The binder, an antibody Fv, covers a surface of helices and loops on a DUF5615 domain-containing protein from Clostridia, where acidic side chains lie beside hydrophobic ones. All structures and outcomes here come from a predictive model, and none has been tested experimentally.

Target sequence: MNFVADESVDRDIVIAIRSSGHMVTYVAEMEPGITDEVVLNLANKLQAVLITSDKDFGEIVFRQGRVAAGVVLVRLMALSQETKARLVAGELNKHLDELRGAFSVITRNRLRIRKMR

Starting design: VH: QVQLVQSGAEVKETGESLNISCKVSGNSKSGRAISWVRQMPGNGLEWMGRIYQNSGIINYRPSFQGHVTISADKSTSTAYLQWRSLKASDTAMYYCARRIRYFSKDSNGLIDVRIWGQGTMVTVSS VL: EIVMTQSPLTLPVTPGAPASISCRSSQSVLNEFGIDMLDWYLQKPGQSPQLLIYLASNRASGVPDRFSGSGSGTDFTLKISRVEAEDVGVYYCMQHIKLQDFGQGTRLEIK

Modelled complex:
Amino acid sequence: MNFVADESVDRDIVIAIRSSGHMVTYVAEMEPGITDEVVLNLANKLQAVLITSDKDFGEIVFRQGRVAAGVVLVRLMALSQETKARLVAGELNKHLDELRGAFSVITRNRLRIRKMR
Amino acid sequence: QVQLVQSGAEVKETGESLNISCKVSGNSKSGRAISWVRQMPGNGLEWMGRIYQNSGIINYRPSFQGHVTISADKSTSTAYLQWRSLKASDTAMYYCARRIRYFSKDSNGLIDVRIWGQGTMVTVSS
Amino acid sequence: EIVMTQSPLTLPVTPGAPASISCRSSQSVLNEFGIDMLDWYLQKPGQSPQLLIYLASNRASGVPDRFSGSGSGTDFTLKISRVEAEDVGVYYCMQHIKLQDFGQGTRLEIK
């Protein structure tokens, strides 16, 4: 599956998703001048799910339908980088068929899925 | 809202080390990069480099690589600019800057806006 | 890196008169998505720089409509339709397609 992760996502999370066999385009590794608009257009060109830890960004992007493949919001607090990475990769792999077109929120205990209203 | 608060002015001698800081205050969750910009006395703005706190990725302007170290502490939302050995030519005003997201319905809803710290004056005497 | 050349370097202007500042880049700042990665900043005396225009032609929030940006590729212009006393300061263009580079600055003065 194709993902685009913005710069709010920890590097260890990106590495773990890649190690699970997914393609992740990570904004922090891209050209310095790239804008959010370019990132969102790239996500649609790649048919990629957007991953972000920025709640306001994730919610606006989803409500406005800016990324057709869906949005994953990571809401993890007070965990080691290693634990966050394993949890995110595990939840994404467990629920792959449910991510497209959805707004999915990963918290410490579970993945929550919201549909377009 | 989100502000960048820099450490105070420094008066140093050639050869001394220095660490200046830039703290993000307010309710920022974006993980956007923090850049450092130098302004030598009577001169224009010069981008030095940037750091992404969440990835640890650092980009330097080639002319500054090896002369300064950019770092960050994610737990305190603070970026640093460090010298191991100051030169008289390091006398300058140093700004940090960061992009923030601004959401507007009239312009696709998403705009990158750059905000700046107040500046840290560094004076290095020989 | 990309050399950003501004002209003029000093711009004396009568209050109420128009002003125009040119910025030329040594390489195109137009990205693969058709977006010009060129911003304009104003540094008022004793202040940090502040954003005026982003992506060549878009006014930042709170910037008066007497400010406008135009151009594409390698040639950009900032215009002020009627200069006011509060517009005094140094204007910088900045490219951000490859790292970041500022122009030399244009010092706007009231004469």

H: and L: mark the heavy and light chains, each numbered sequentially, and unprefixed residues are the target's. Initially, H:R32, H:R99 and H:R101 face the acidic cluster of D6, E7, D36 and D54. CDR-H3 also reaches F57 and I60, while the light chain lies along P32, G33, T35 and V38.

## Variant 1: H:S55A

H:S55A improves predicted binding and is carried forward. Serine and alanine at this CDR-H2 position both rest against Y26, on a target strand. The hydroxyl has no hydrogen bond to the target to lose, so a plain methyl group may suit the aromatic neighbour better.

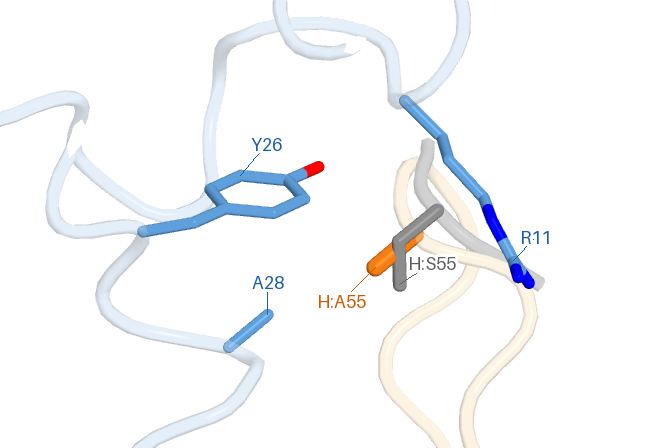
H:S55A near R11, Y26 and A28, with the old side chain gray, the new one orange and target residues blue. Here and below, any dashes link polar atoms that lie close in one sampled model; the text follows the consensus of the predictions, so the two can differ.

## Variant 2: L:F33N + L:K98Y

With L:F33N + L:K98Y, predicted binding is essentially unchanged, and neither edit is kept. In CDR-L1, phenylalanine lies across V38, N41 and L42 on a helix, whereas asparagine reaches only V38. In CDR-L3, lysine grazes P32 and tyrosine finds no lasting partner. The ring's wider coverage appears dispensable here.

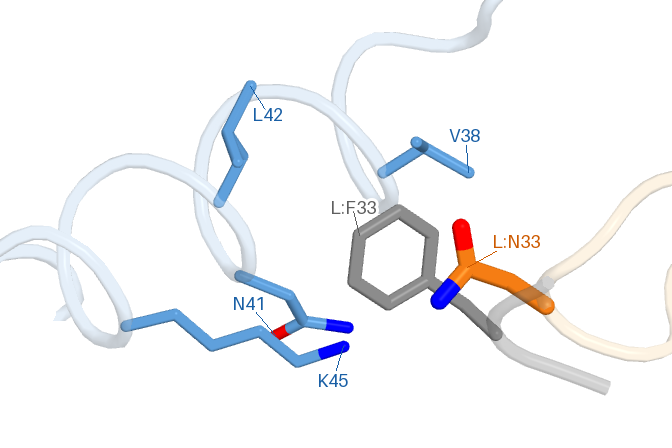
L:F33N beside V38, N41, L42 and K45.

## Variant 3: H:F103Y

H:F103Y is about as likely to bind, by the model, as the best design so far, and is set aside. The CDR-H3 ring stays against I60 and its new hydroxyl hydrogen-bonds to R63. Such a bond may merely replace one with water.

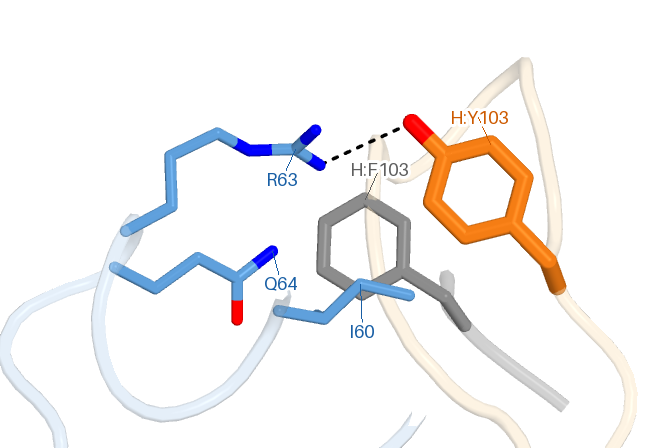
H:F103Y with I60, R63 and Q64.

## Variant 4: H:N108S

H:N108S leaves predicted binding level and is not retained. This CDR-H3 asparagine only brushes R66, and serine brushes Q64 and R66, so little is at stake in the exchange.

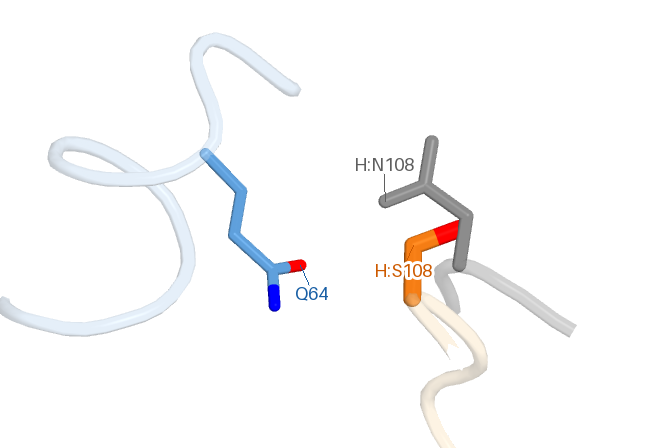
H:N108S near Q64.

## Variant 5: H:L110I + L:F33Y

H:L110I + L:F33Y performs much like the best design so far in silico and is dropped. Isoleucine in CDR-H3 keeps leucine's contact with F57 and adds D36 and I60. Tyrosine holds V38 and L42 but loses N41. Both edits largely preserve size and hydrophobic surface, which may explain the tolerance.

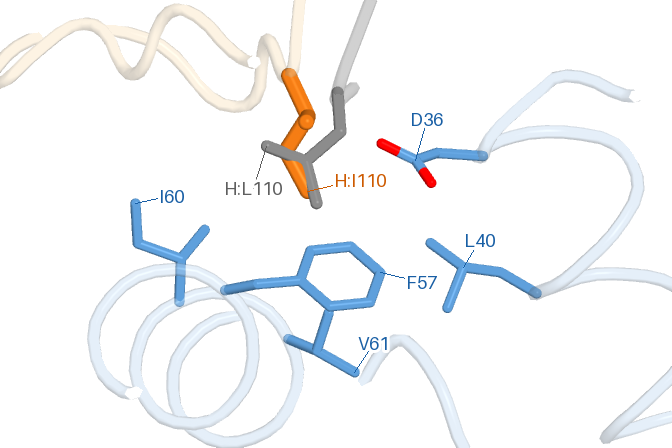
H:L110I among D36, L40, F57, I60 and V61.

## Variant 6: H:R32F + H:N108S

H:R32F + H:N108S reduces predicted binding and is discarded. The CDR-H1 arginine forms salt bridges with E7 and D36, but neither phenylalanine nor the new serine settles against the target. H:R99 picks up D36 while losing its bond to the I34 backbone. Since H:N108S alone is neutral, the likely cause is placing a nonpolar ring beside carboxylates.

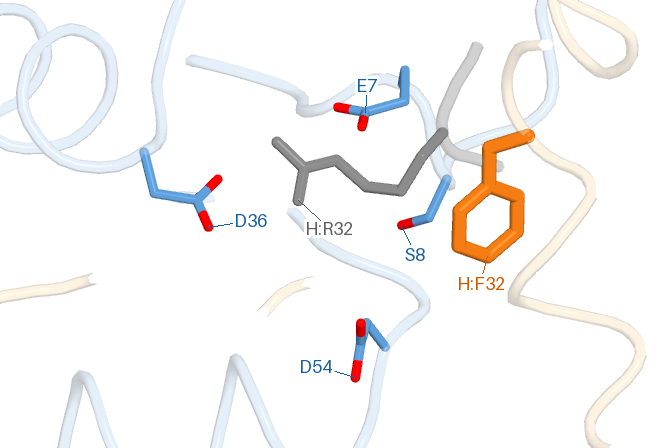
H:R32F facing E7, S8, D36 and D54.

## Variant 7: L:H96S

L:H96S is expected to be a stronger binder and becomes the best design so far. This CDR-L3 position bonds to G33 backbone to backbone with either side chain. With serine, H:R50 gains hydrogen bonds to the main chain of M30 and E31, and L:L99 to that of E31, although some packing on P32 and G33 disappears. The smaller residue may let this target loop settle into a better bonding position.

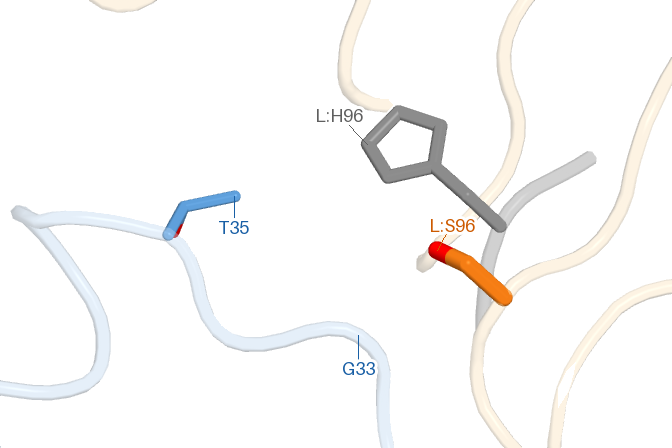
L:H96S next to G33 and T35.

## Variant 8: H:F103Y + L:I97L

H:F103Y + L:I97L underperforms in silico and is not kept. Tyrosine stays on I60, this time without bonding to R63, and leucine in CDR-L3 skims E31 and P32 as isoleucine does. These contacts do not explain the decline, though the loss of a salt bridge between L:E32 and K45 may contribute.

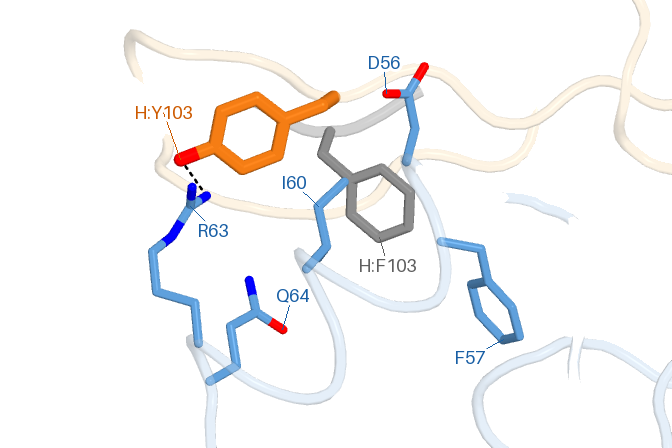
H:F103Y with D56, F57, I60, R63 and Q64.

## Variant 9: H:R32H + L:I35F

Predicted binding holds steady with H:R32H + L:I35F, and neither edit is adopted. Histidine gives up both salt bridges but still touches E7 and hydrogen-bonds to it, while H:R99 gains a salt bridge there. In CDR-L1, phenylalanine rests on E37, where isoleucine only grazes V38 and N41. A hydrogen-bonding residue may suffice at H:32, unless the second edit masks a cost.

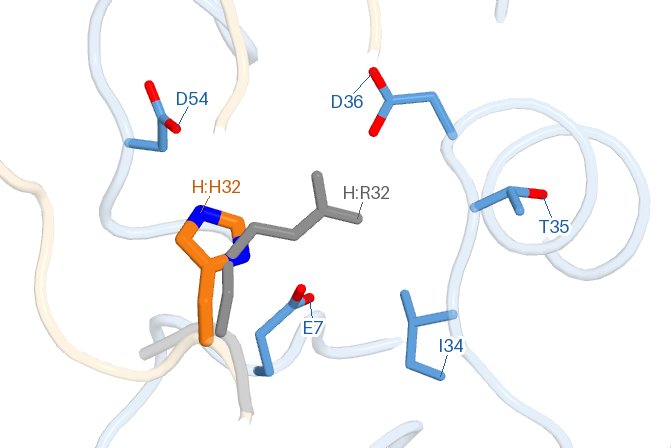
H:R32H near E7, I34, T35, D36 and D54.

## Variant 10: H:F103Y + L:N31F

H:F103Y + L:N31F is more likely to bind, by the model, and both edits are carried forward. The CDR-L1 asparagine scarcely reaches V38, whereas phenylalanine covers P32, I34 and V38, a nonpolar patch suited to a ring. H:R99 and L:M37 gain contacts with G33, and H:D112 no longer sits close to the like-charged D36. Tyrosine simply keeps I60 and was neutral alone on an earlier background, so L:N31F is the likelier contributor.

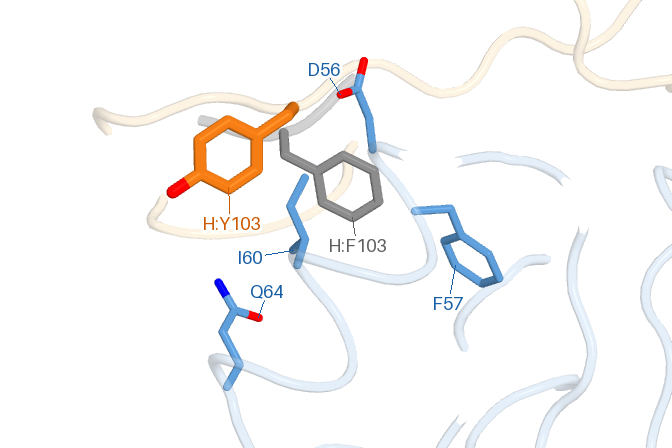
H:F103Y alongside D56, F57, I60 and Q64.

## Variant 11: H:G109S

H:G109S makes no clear difference to predicted binding and is left out. The CDR-H3 glycine is at the fringe of Q64, and serine has no persistent target contact. Neighbouring H:N108 gains a hydrogen bond to Q64, without evident benefit.

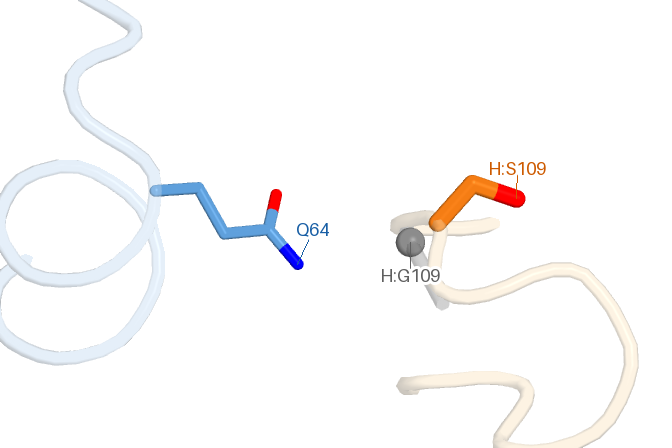
H:G109S near Q64.

## Variant 12: H:Y52V + L:I97L

H:Y52V + L:I97L outperforms the best design so far in silico and replaces it. Valine in CDR-H2 keeps tyrosine's contacts with E7 and A28, suggesting that the ring is unnecessary. Leucine now sits firmly against P32, which isoleucine barely reaches. Elsewhere, H:R99 gains a salt bridge with E7 and H:Y103 a hydrogen bond to Q64. Neither edit is isolated, and L:I97L also appears in the unfavorable variant 8, so its value may depend on context.

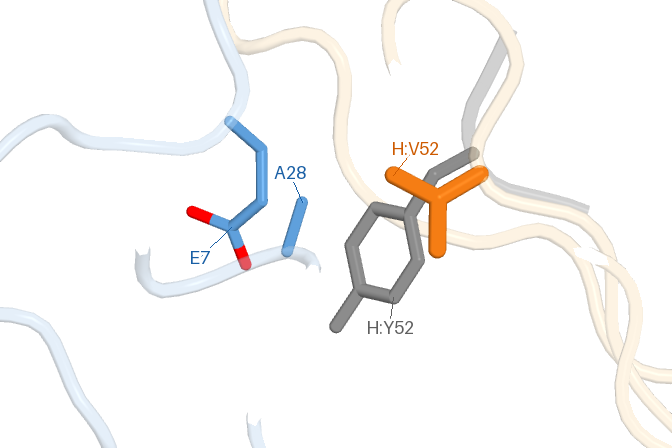
H:Y52V against E7 and A28.

## Variant 13: H:N108S

On this background, H:N108S leaves predicted binding unchanged and is passed over. Asparagine now bonds to Q64 through both side chain and backbone, while serine makes only glancing contact. These peripheral bonds seem to contribute little.

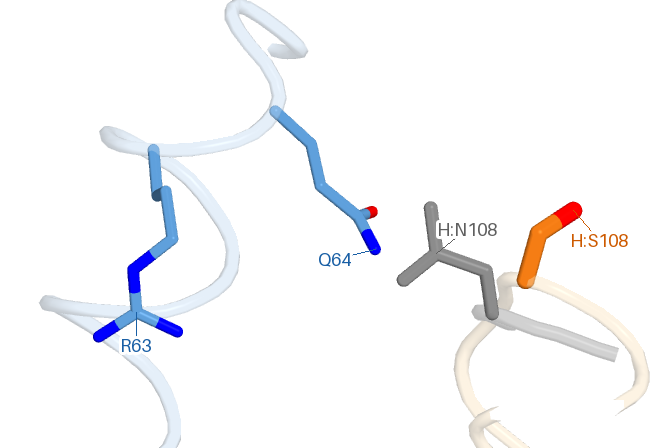
H:N108S beside R63 and Q64.

## Variant 14: H:N54D + H:R99Y

H:N54D + H:R99Y is expected to be a far weaker binder and is rejected. In CDR-H2, aspartate keeps the main-chain bond with R11, but loses asparagine's bond to the E7 backbone and brings negative charge close to D10. In CDR-H3, tyrosine replaces none of arginine's interactions: the E7 salt bridge, packing on G33 and the hydrogen bond to the I34 backbone. H:D112 also approaches D36 again. Both edits make the binder more negative against an acidic surface, a plausible cause, though their shares cannot be separated.

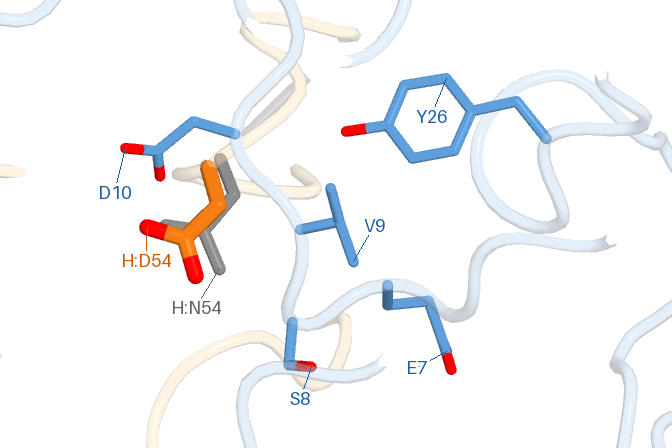
H:N54D with E7, S8, V9, D10 and Y26.

## Variant 15: L:F31S

L:F31S lowers predicted binding and is not kept. Phenylalanine spans P32, I34 and V38, whereas serine just brushes V38. The H:R99 salt bridge with E7 and the H:Y103 bond to Q64 also disappear. This single edit supports the inference that the patch favors a large hydrophobic side chain.

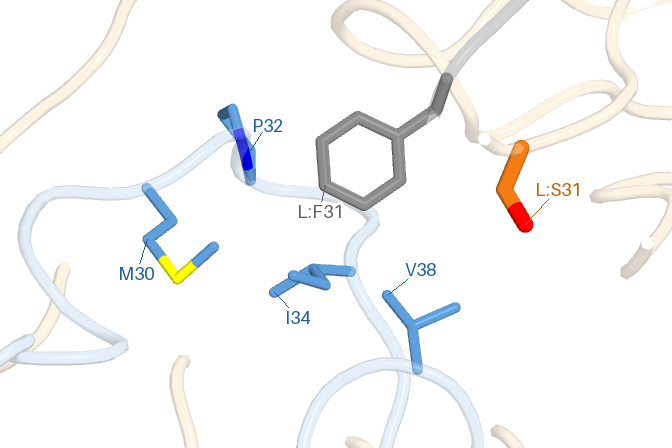
L:F31S near M30, P32, I34 and V38.

## What the target asks of a binder

The best design overall is variant 12, which carries H:Y52V + H:S55A + H:F103Y + L:N31F + L:H96S + L:I97L. Its modelled interface is confident, and its predicted binding is greatly improved over the start.

Final design: VH: QVQLVQSGAEVKETGESLNISCKVSGNSKSGRAISWVRQMPGNGLEWMGRIVQNAGIINYRPSFQGHVTISADKSTSTAYLQWRSLKASDTAMYYCARRIRYYSKDSNGLIDVRIWGQGTMVTVSS VL: EIVMTQSPLTLPVTPGAPASISCRSSQSVLFEFGIDMLDWYLQKPGQSPQLLIYLASNRASGVPDRFSGSGSGTDFTLKISRVEAEDVGVYYCMQSLKLQDFGQGTRLEIK

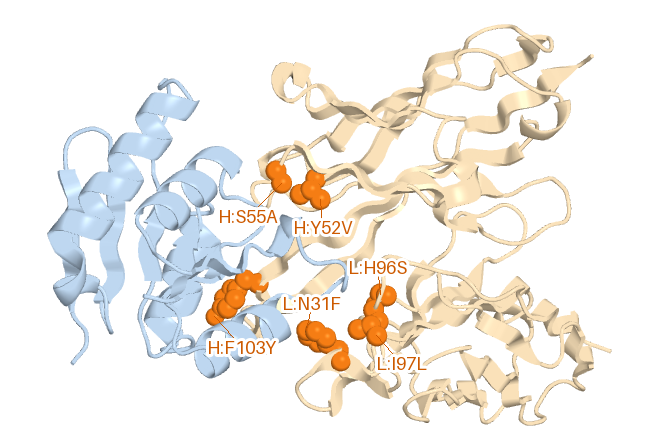
The final complex, with the target pale blue, the binder pale orange and side chains that differ from the start as orange spheres.

The predictions favor positive charge and hydrogen-bond donors opposite the acidic cluster: arginine at H:99, arginine or possibly histidine at H:32, and neutral asparagine at H:54. H:R101, bridging D6, D36 and D54, and H:K74, paired with D10, fit this pattern but are never varied.

They also favor an aromatic ring at L:31 over P32, I34 and V38, alanine at H:55 against Y26, and a small serine at L:96, where the backbone does the bonding. Valine at H:52 and leucine at L:97 are supported only as a pair. H:103 and H:110 accept similar ring or aliphatic replacements over I60 and F57, while L:33, H:108 and H:109 appear permissive.

The changes to avoid, by the model, are acidic residues near D10, bulky aromatics in place of the arginines facing E7, and a small polar residue at L:31. Extra hydrogen bonds to R63 or Q64 bring no clear predicted gain on their own.